Mutations in a minibinder against a Bradyrhizobium terminase small subunit

Target, a P27 family phage terminase small subunit from Bradyrhizobium, or possibly one domain of it: MTTQTYKPPKHLSKDAAAFFSGAVAEYEFEPHHIILLTKACEAYDRAEDARKVIAKEGMTYQDRFGSPRAHPAVGIERDSRIGMARLFRELGLDIGEAASGRPPALPANRR

Starting binder, 77 residues: SSREEFRFILSEFLRNMDETTAEYDKALDALDRGGDDDDSSESSSDIADALTEYFEMAPELIKVMIKKLRALRKRSQ

This is the structural model for those sequences.
Amino acid sequence: MTTQTYKPPKHLSKDAAAFFSGAVAEYEFEPHHIILLTKACEAYDRAEDARKVIAKEGMTYQDRFGSPRAHPAVGIERDSRIGMARLFRELGLDIGEAASGRPPALPANRR
Amino acid sequence: SSREEFRFILSEFLRNMDETTAEYDKALDALDRGGDDDDSSESSSDIADALTEYFEMAPELIKVMIKKLRALRKRSQ
């Protein structure tokens, strides 16, 4: 029985909250891991918000010299997606059972 | 185990996002460079269409991941 009842923060989108809930159902997180998980879910939501802006406004605008440039939200979307992936990897959620399924070494606290 | 399946679902999602990101970044760089290439006959609208296609794929990858996670959670209850 898990003893932690972390609920997804209310500011997360429905999809981000679903991922958050799935992760906490499968892992027991310490509070600092929950901070990283929340930041990853927020990065997902920022990427989705930027994607919707781009879908509505287009991938490009013309700068003051008439040259096409990427919409500012494109950088936000890309950086948020990359940040989300980094946070997931920092949490180790995408690593196979090797990270959590290795034969456990004895704890170093056997004094 | 459900934890192993959760990890696999996330790994598949991140791999697909990495592939989509690589194509997206390549196309975005070509678009920015195309603005500086005066004699390019390659249409910037073709590059923009490709960017739009890659960009729309990311929400579908996420929805697939979320659907799989919800199904996993039901089986684990």
């Amino acid at each position: 029985m898990t003893t932690q009842t972390y609920k997804p923060p209310k500011h997360l989108s429905k999809d981000a909250a679903a991922f958050f809930s799935g992760a906490v159902a499968e892992y027991e997180f310490e509070p600092h891991h929950i901070i990283l998980l929340t930041k990853a879910c927020e990065a997902y939501d920022r990427a989705e918000d930027a994607r919707k802006v781009i879908a509505k406004e287009g991938m490009t605008y013309q700068d003051r010299f008439g040259s096409p440039r990427a919409h500012p939200a494109v950088g936000i979307e890309r950086d948020s997606r990359i940040g989300m992936a980094r946070l997931f990897r920092e949490l180790g959620l995408d690593i196979g059972e090797a990270a959590s399924g290795r034969p456990p070494a004895l704890p170093a606290n056997r004094r | 185990s459900s934890r192993e399946e959760f990890r696999f679902i996330l790994s598949e999602f991140l791999r697909n996002m990495d592939e989509t990101t690589a194509e997206y970044d390549k196309a975005l760089d070509a678009l920015d460079r195309g603005g500086d290439d005066d004699d390019s006959s390659e249409s910037s609208s073709d590059i923009a269409d490709a960017l739009t296609e890659y960009f729309e794929m990311a929400p579908e990858l996420i929805k697939v991941m979320i659907k799989k996670l919800r199904a996993l959670r039901k089986r684990s209850q």

The site is largely helical. It includes a hydrophobic patch (Phe19, Met84, Phe88, Leu93), an arginine-rich stretch (Arg78, Arg81, Arg89), and loop residues such as Tyr27 and Asp94 to Gly96. The binder meets it with two helices. All structures here are modelled, and all effects on binding are predicted from them, not measured. Each step mutates the parent sequence, the best binder up to that point.

Bearing arginine 7 to leucine and lysine 63 to valine, the binder is predicted to bind less strongly. Arg7 lies against the target's Asp94, Ile95 and Gly96, whereas Lys63 has no stable partner. The variant cannot be placed reliably, and the two effects cannot be separated.

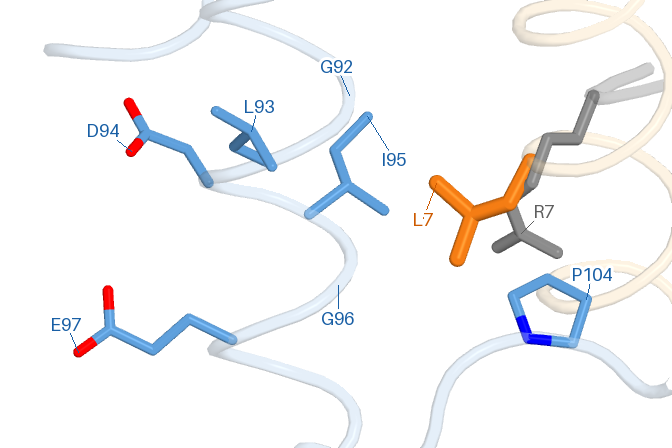
Arginine 7 to leucine near target Asp94 to Gly96, with the old side chain gray, the new one orange and target residues blue. These views use one predicted model apiece and draw its polar contacts as dashes; the discussion ignores those that don't recur across predictions.

With leucine 31 to phenylalanine, predicted binding goes up. Leu31, in the first helix, touches only Thr60 of the target's strands; the ring also reaches Ala70, plausibly covering more surface. The binder shifts, and its Asp25 gains a salt bridge to target Arg81. The mutation is kept.

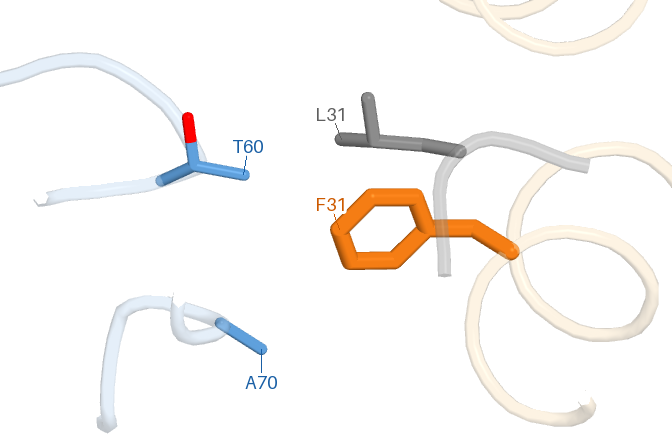
Leucine 31 to phenylalanine beside target Thr60 and Ala70.

Serine 11 to alanine with arginine 73 to histidine is likely a large improvement. Ser11 gives up its contacts with target Asp94 and Ile95, including a hydrogen bond to the backbone. Arg73 only grazes target Ser21, whereas His73 hydrogen-bonds to Glu26 as the binder repositions. The new bond or alanine's preference for helices may contribute. Both mutations are carried forward.

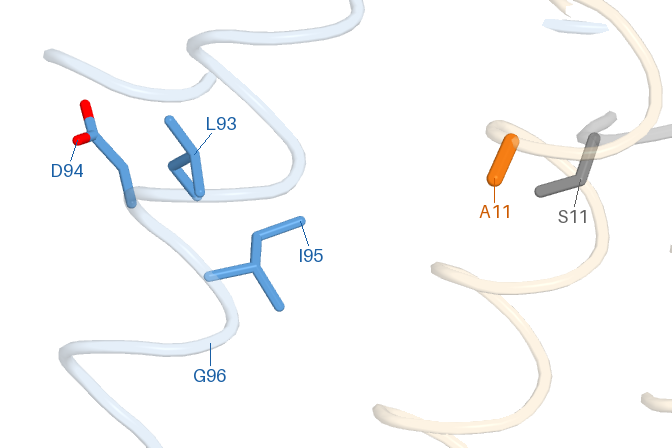
Serine 11 to alanine beside target Leu93 to Gly96.

Arginine 3 to glutamate with tyrosine 54 to phenylalanine presumably makes the binder far inferior to the parent sequence, and no dependable complex emerges. Arg3 hydrogen-bonds to target Tyr27, and Tyr54 to Glu77. Reversing the first residue's charge or removing the second's hydroxyl could each be costly.

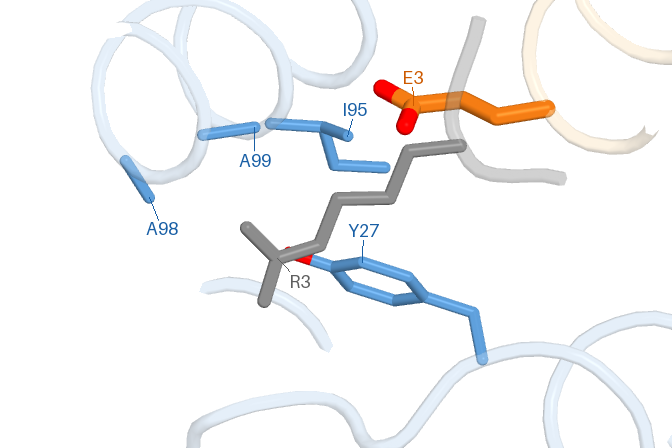
Arginine 3 to glutamate near target Tyr27 and Ile95, with the variant overlaid on the parent's pose.

Aspartate 25 to glutamate likely disfavors complex formation strongly. Asp25 forms salt bridges with target Arg78 and Arg81. Glutamate keeps the charge yet leaves the binder's placement uncertain, suggesting that side-chain length matters here.

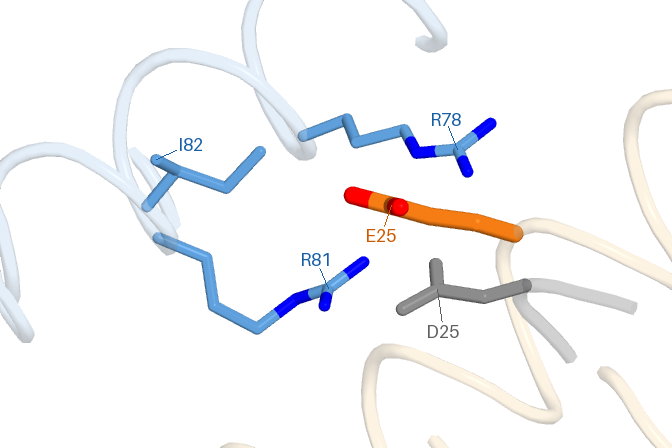
Aspartate 25 to glutamate near target Arg78 and Arg81, with the variant overlaid on the parent's pose.

Carrying arginine 7 to glutamine and isoleucine 66 to leucine, the binder is expected to bind much less strongly. In the parent, Arg7 hydrogen-bonds to the backbone of target Gly92, and Ile66 rests on Asp15, Ala18 and Phe19. Glutamine may lack the reach or charge for the loop, but the modelled complex is too uncertain to tell.

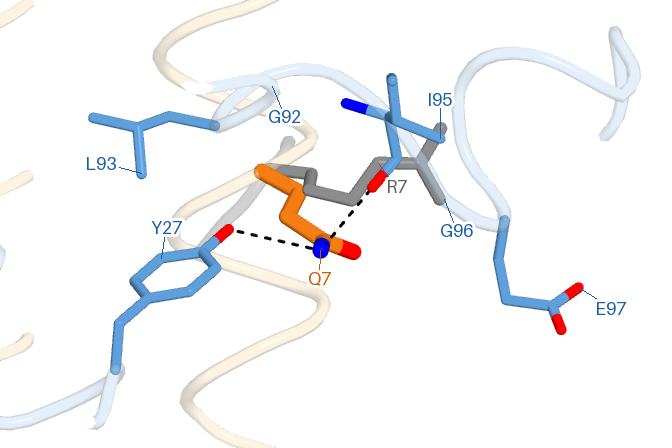
Arginine 7 to glutamine near target Gly92, Ile95 and Gly96.

With methionine 17 to glutamate, aspartate 25 to glutamine and isoleucine 62 to lysine, computed binding falls sharply, and no clear binding mode remains. Met17 lies on target Arg81 and Met84, and Ile62 on Asp15 and Tyr44. The mutations put charges into both packing positions and neutralize the partner of two target arginines; any of these could be responsible.

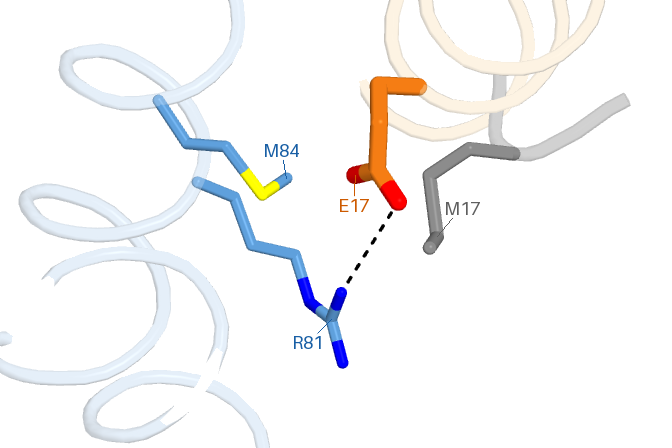
Methionine 17 to glutamate near target Arg81 and Met84.

Methionine 17 to isoleucine with aspartate 25 to tyrosine is likely a major setback, again without a trustworthy pose. Tyrosine cannot replace the salt bridges to target Arg78 and Arg81, and the branched isoleucine may fit differently against Met84.

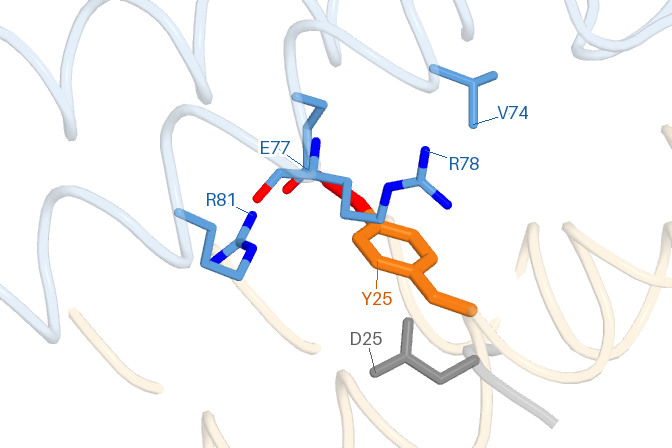
Aspartate 25 to tyrosine near target Arg78 and Arg81.

Isoleucine 62 to leucine presumably leaves the binder inferior to the parent sequence. Both side chains touch target Asp15 and Tyr44, and binder Asp18 even gains a salt bridge to Arg89. The contacts do not explain the decline.

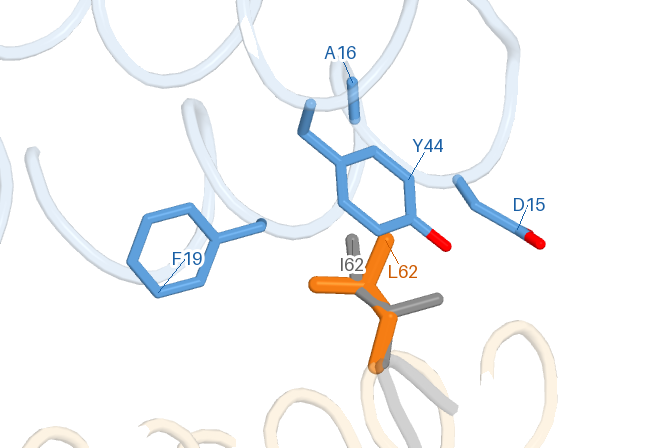
Isoleucine 62 to leucine beside target Asp15 and Tyr44.

Alanine 58 to arginine with leucine 72 to phenylalanine likely works strongly against complex formation. Ala58 sits against target Arg51, and Leu72 against Glu26. Added bulk, or one arginine facing another, may be why the variant finds no settled position.

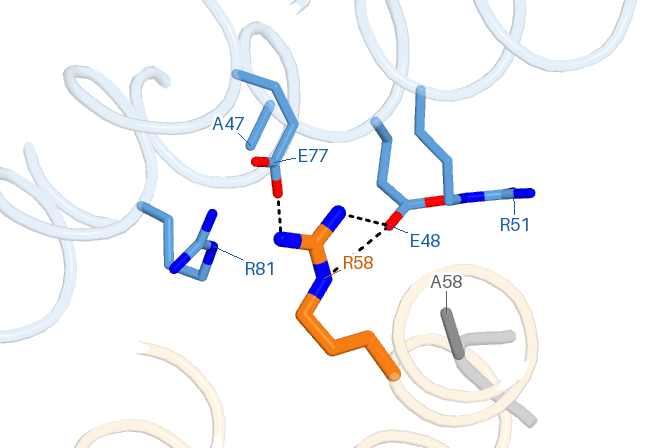
Alanine 58 to arginine near target Arg51, Glu77 and Arg81.

Bearing phenylalanine 6 to tyrosine, tyrosine 54 to glutamine and alanine 58 to glutamate, the binder is predicted to bind far less strongly. Its placement is unreliable. Phe6 lies among target Phe19, Ala23, Phe29 and Ile95, nonpolar surroundings that may not suit a hydroxyl. The other two mutations alter the surface facing target Arg51, so the cause stays open.

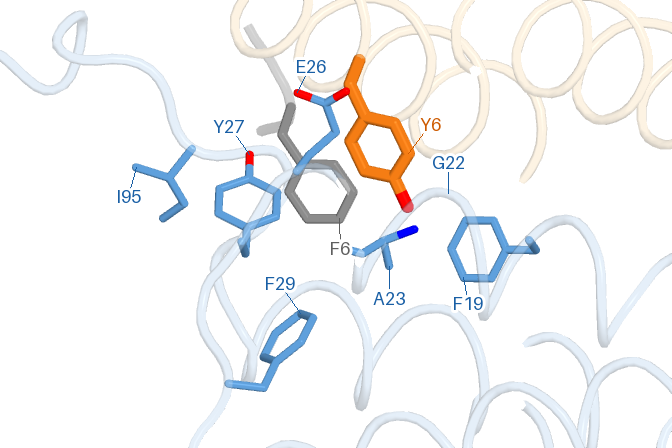
Phenylalanine 6 to tyrosine near target Phe19, Ala23, Phe29 and Ile95.

With aspartate 32 to asparagine and proline 59 to glutamine, modelled binding rises. Position 32 goes from no lasting contact to brushing target Ala70. Pro59 hardly meets target Arg51, whereas Gln59 lies against it and hydrogen-bonds to Glu77; losing proline may also steady the second helix. The binder shifts, restoring hydrogen bonds from its Ser2 and Arg3 to target Glu26. Both mutations join the parent sequence.

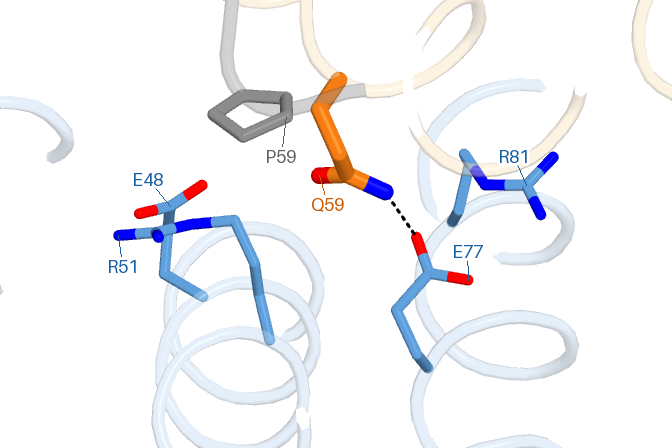
Proline 59 to glutamine near target Arg51 and Glu77, with the previous binder overlaid on the new pose.

Phenylalanine 6 to tyrosine with arginine 7 to glutamate is likely a large setback. Tyr6 loses the contacts with target Phe19 and Leu93, as though drawn away from the hydrophobic patch. Glu7 gains a hydrogen bond to target Tyr27 but loses the one to the backbone of Asp94, whose charge it now shares.

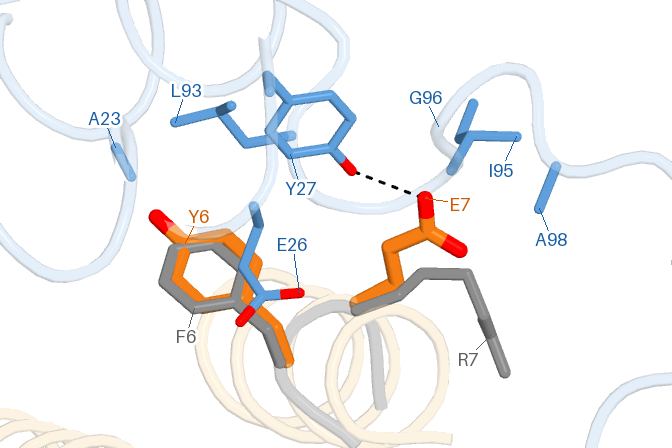
Phenylalanine 6 to tyrosine and arginine 7 to glutamate near target Tyr27, Leu93 and Ile95.

Arginine 3 to leucine presumably makes the binder much poorer than the parent sequence. Leucine still touches target Tyr27 and keeps its own backbone hydrogen bond to Glu26, but cannot donate one from its side chain to the Glu26 backbone. Since this mutation is made alone, it points to a need for arginine's polar tip.

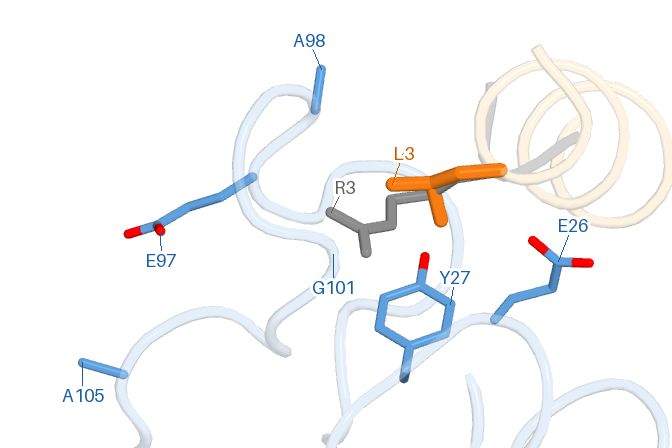
Arginine 3 to leucine beside target Glu26 and Tyr27.

Aspartate 36 to tyrosine with isoleucine 62 to glutamate likely disfavors complex formation markedly. Tyr36 adds a contact with target Pro68 where aspartate had none. Glu62 stays on Tyr44 and forms a salt bridge with target Arg51, but leaves Arg81 and approaches Glu48. Repulsion and lost hydrophobic packing may outweigh the gains.

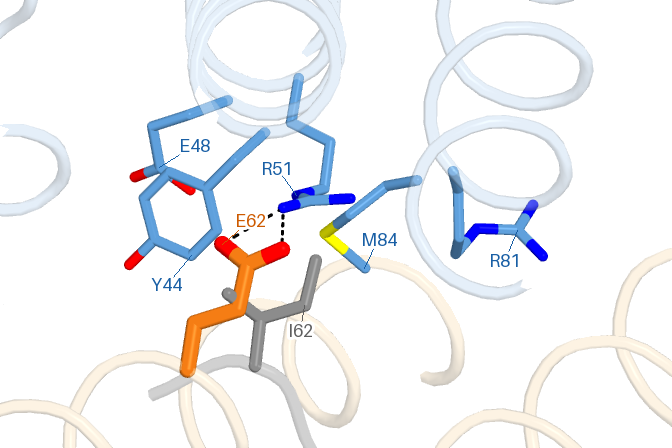
Isoleucine 62 to glutamate near target Tyr44, Glu48 and Arg51.

Carrying methionine 17 to leucine, glycine 35 to arginine and leucine 69 to valine, the binder is expected to bind more strongly. Leu17 and Val69 retain the contacts with target Arg81 and Phe19, respectively. Unlike glycine, Arg35 reaches target Ser67 and Arg69, despite the latter's like charge. Binder Leu10 and Met65 gain contact with Phe19, and Ile62 with Met84, suggesting closer hydrophobic packing. No mutation can be credited alone, and all three are retained.

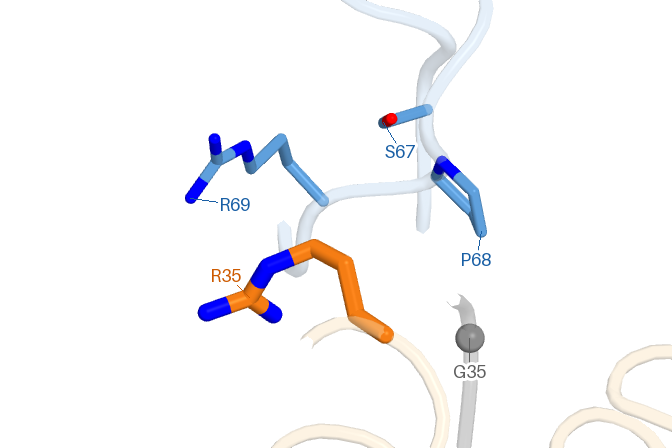
Glycine 35 to arginine beside target Ser67, Pro68 and Arg69.

With arginine 3 to valine and phenylalanine 6 to leucine, predicted binding goes down. Val3 loses the hydrogen bond to the backbone of target Glu26, and the smaller Leu6 no longer reaches Phe19, Ala23 or Leu93. Binder Arg7 also loses its bond to target Asp94.

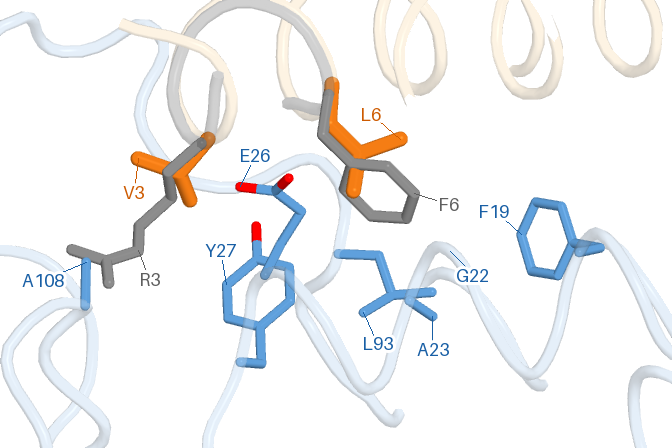
Arginine 3 to valine and phenylalanine 6 to leucine near target Phe19, Glu26 and Tyr27.

Glutamate 23 to lysine, phenylalanine 55 to tyrosine and isoleucine 66 to leucine together are likely a wash, and are not kept. Position 23 stays clear of the target. Tyr55 loses target Arg51 but keeps Ile54, Met59 and Glu77, while Leu66 loses Asp15 but keeps Phe19 and Tyr44. The tolerance of Leu66 here hints that Gln7 drove the earlier decline, although the parent has since changed.

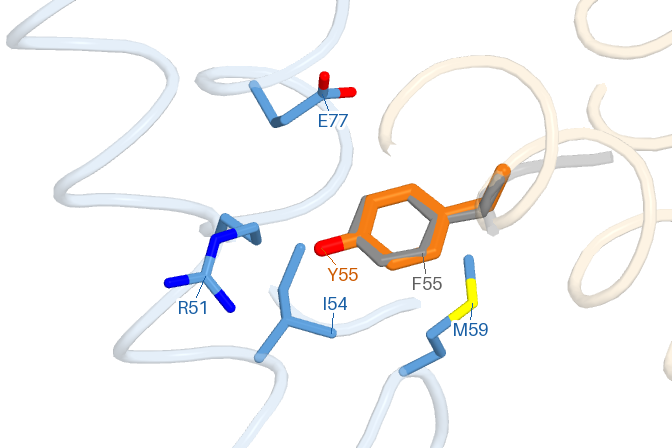
Phenylalanine 55 to tyrosine beside target Ile54, Met59 and Glu77.

The best design carries Ala11, Leu17, Phe31, Asn32, Arg35, Gln59, Val69 and His73. It has a confidently modelled interface and is predicted to bind far better than the starting binder.

Its sequence is: SSREEFRFILAEFLRNLDETTAEYDKALDAFNRGRDDDDSSESSSDIADALTEYFEMAQELIKVMIKKVRALHKRSQ

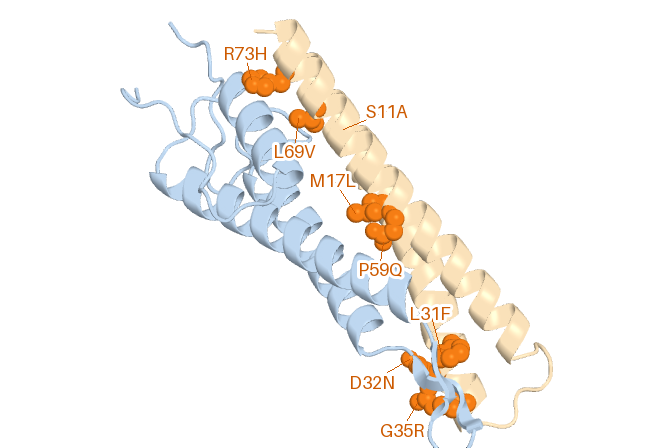
The final complex, with the target pale blue, the binder pale orange and side chains that differ from the start as orange spheres.

The predictions favor hydrophobic side chains over the target's Phe19, Met84, Phe88 and Leu93, supplied by binder Phe6, Leu10, Phe13, Leu14, Ile62, Met65, Ile66 and Val69, with a further ring, Phe31, on the target's strands. Around this core they favor specific polar partners: binder Arg3 for target Glu26, Arg7 for the Asp94 loop, Asp18 for Arg89, the short Asp25 for Arg78, and Gln59 for Glu77.

They disfavor replacing binder Arg3, lengthening Asp25, and exchanging Ile62 even for leucine. On evidence from combined mutations only, they also argue against replacing Arg7 or Phe6, enlarging Ala58, and placing a charge at position 62.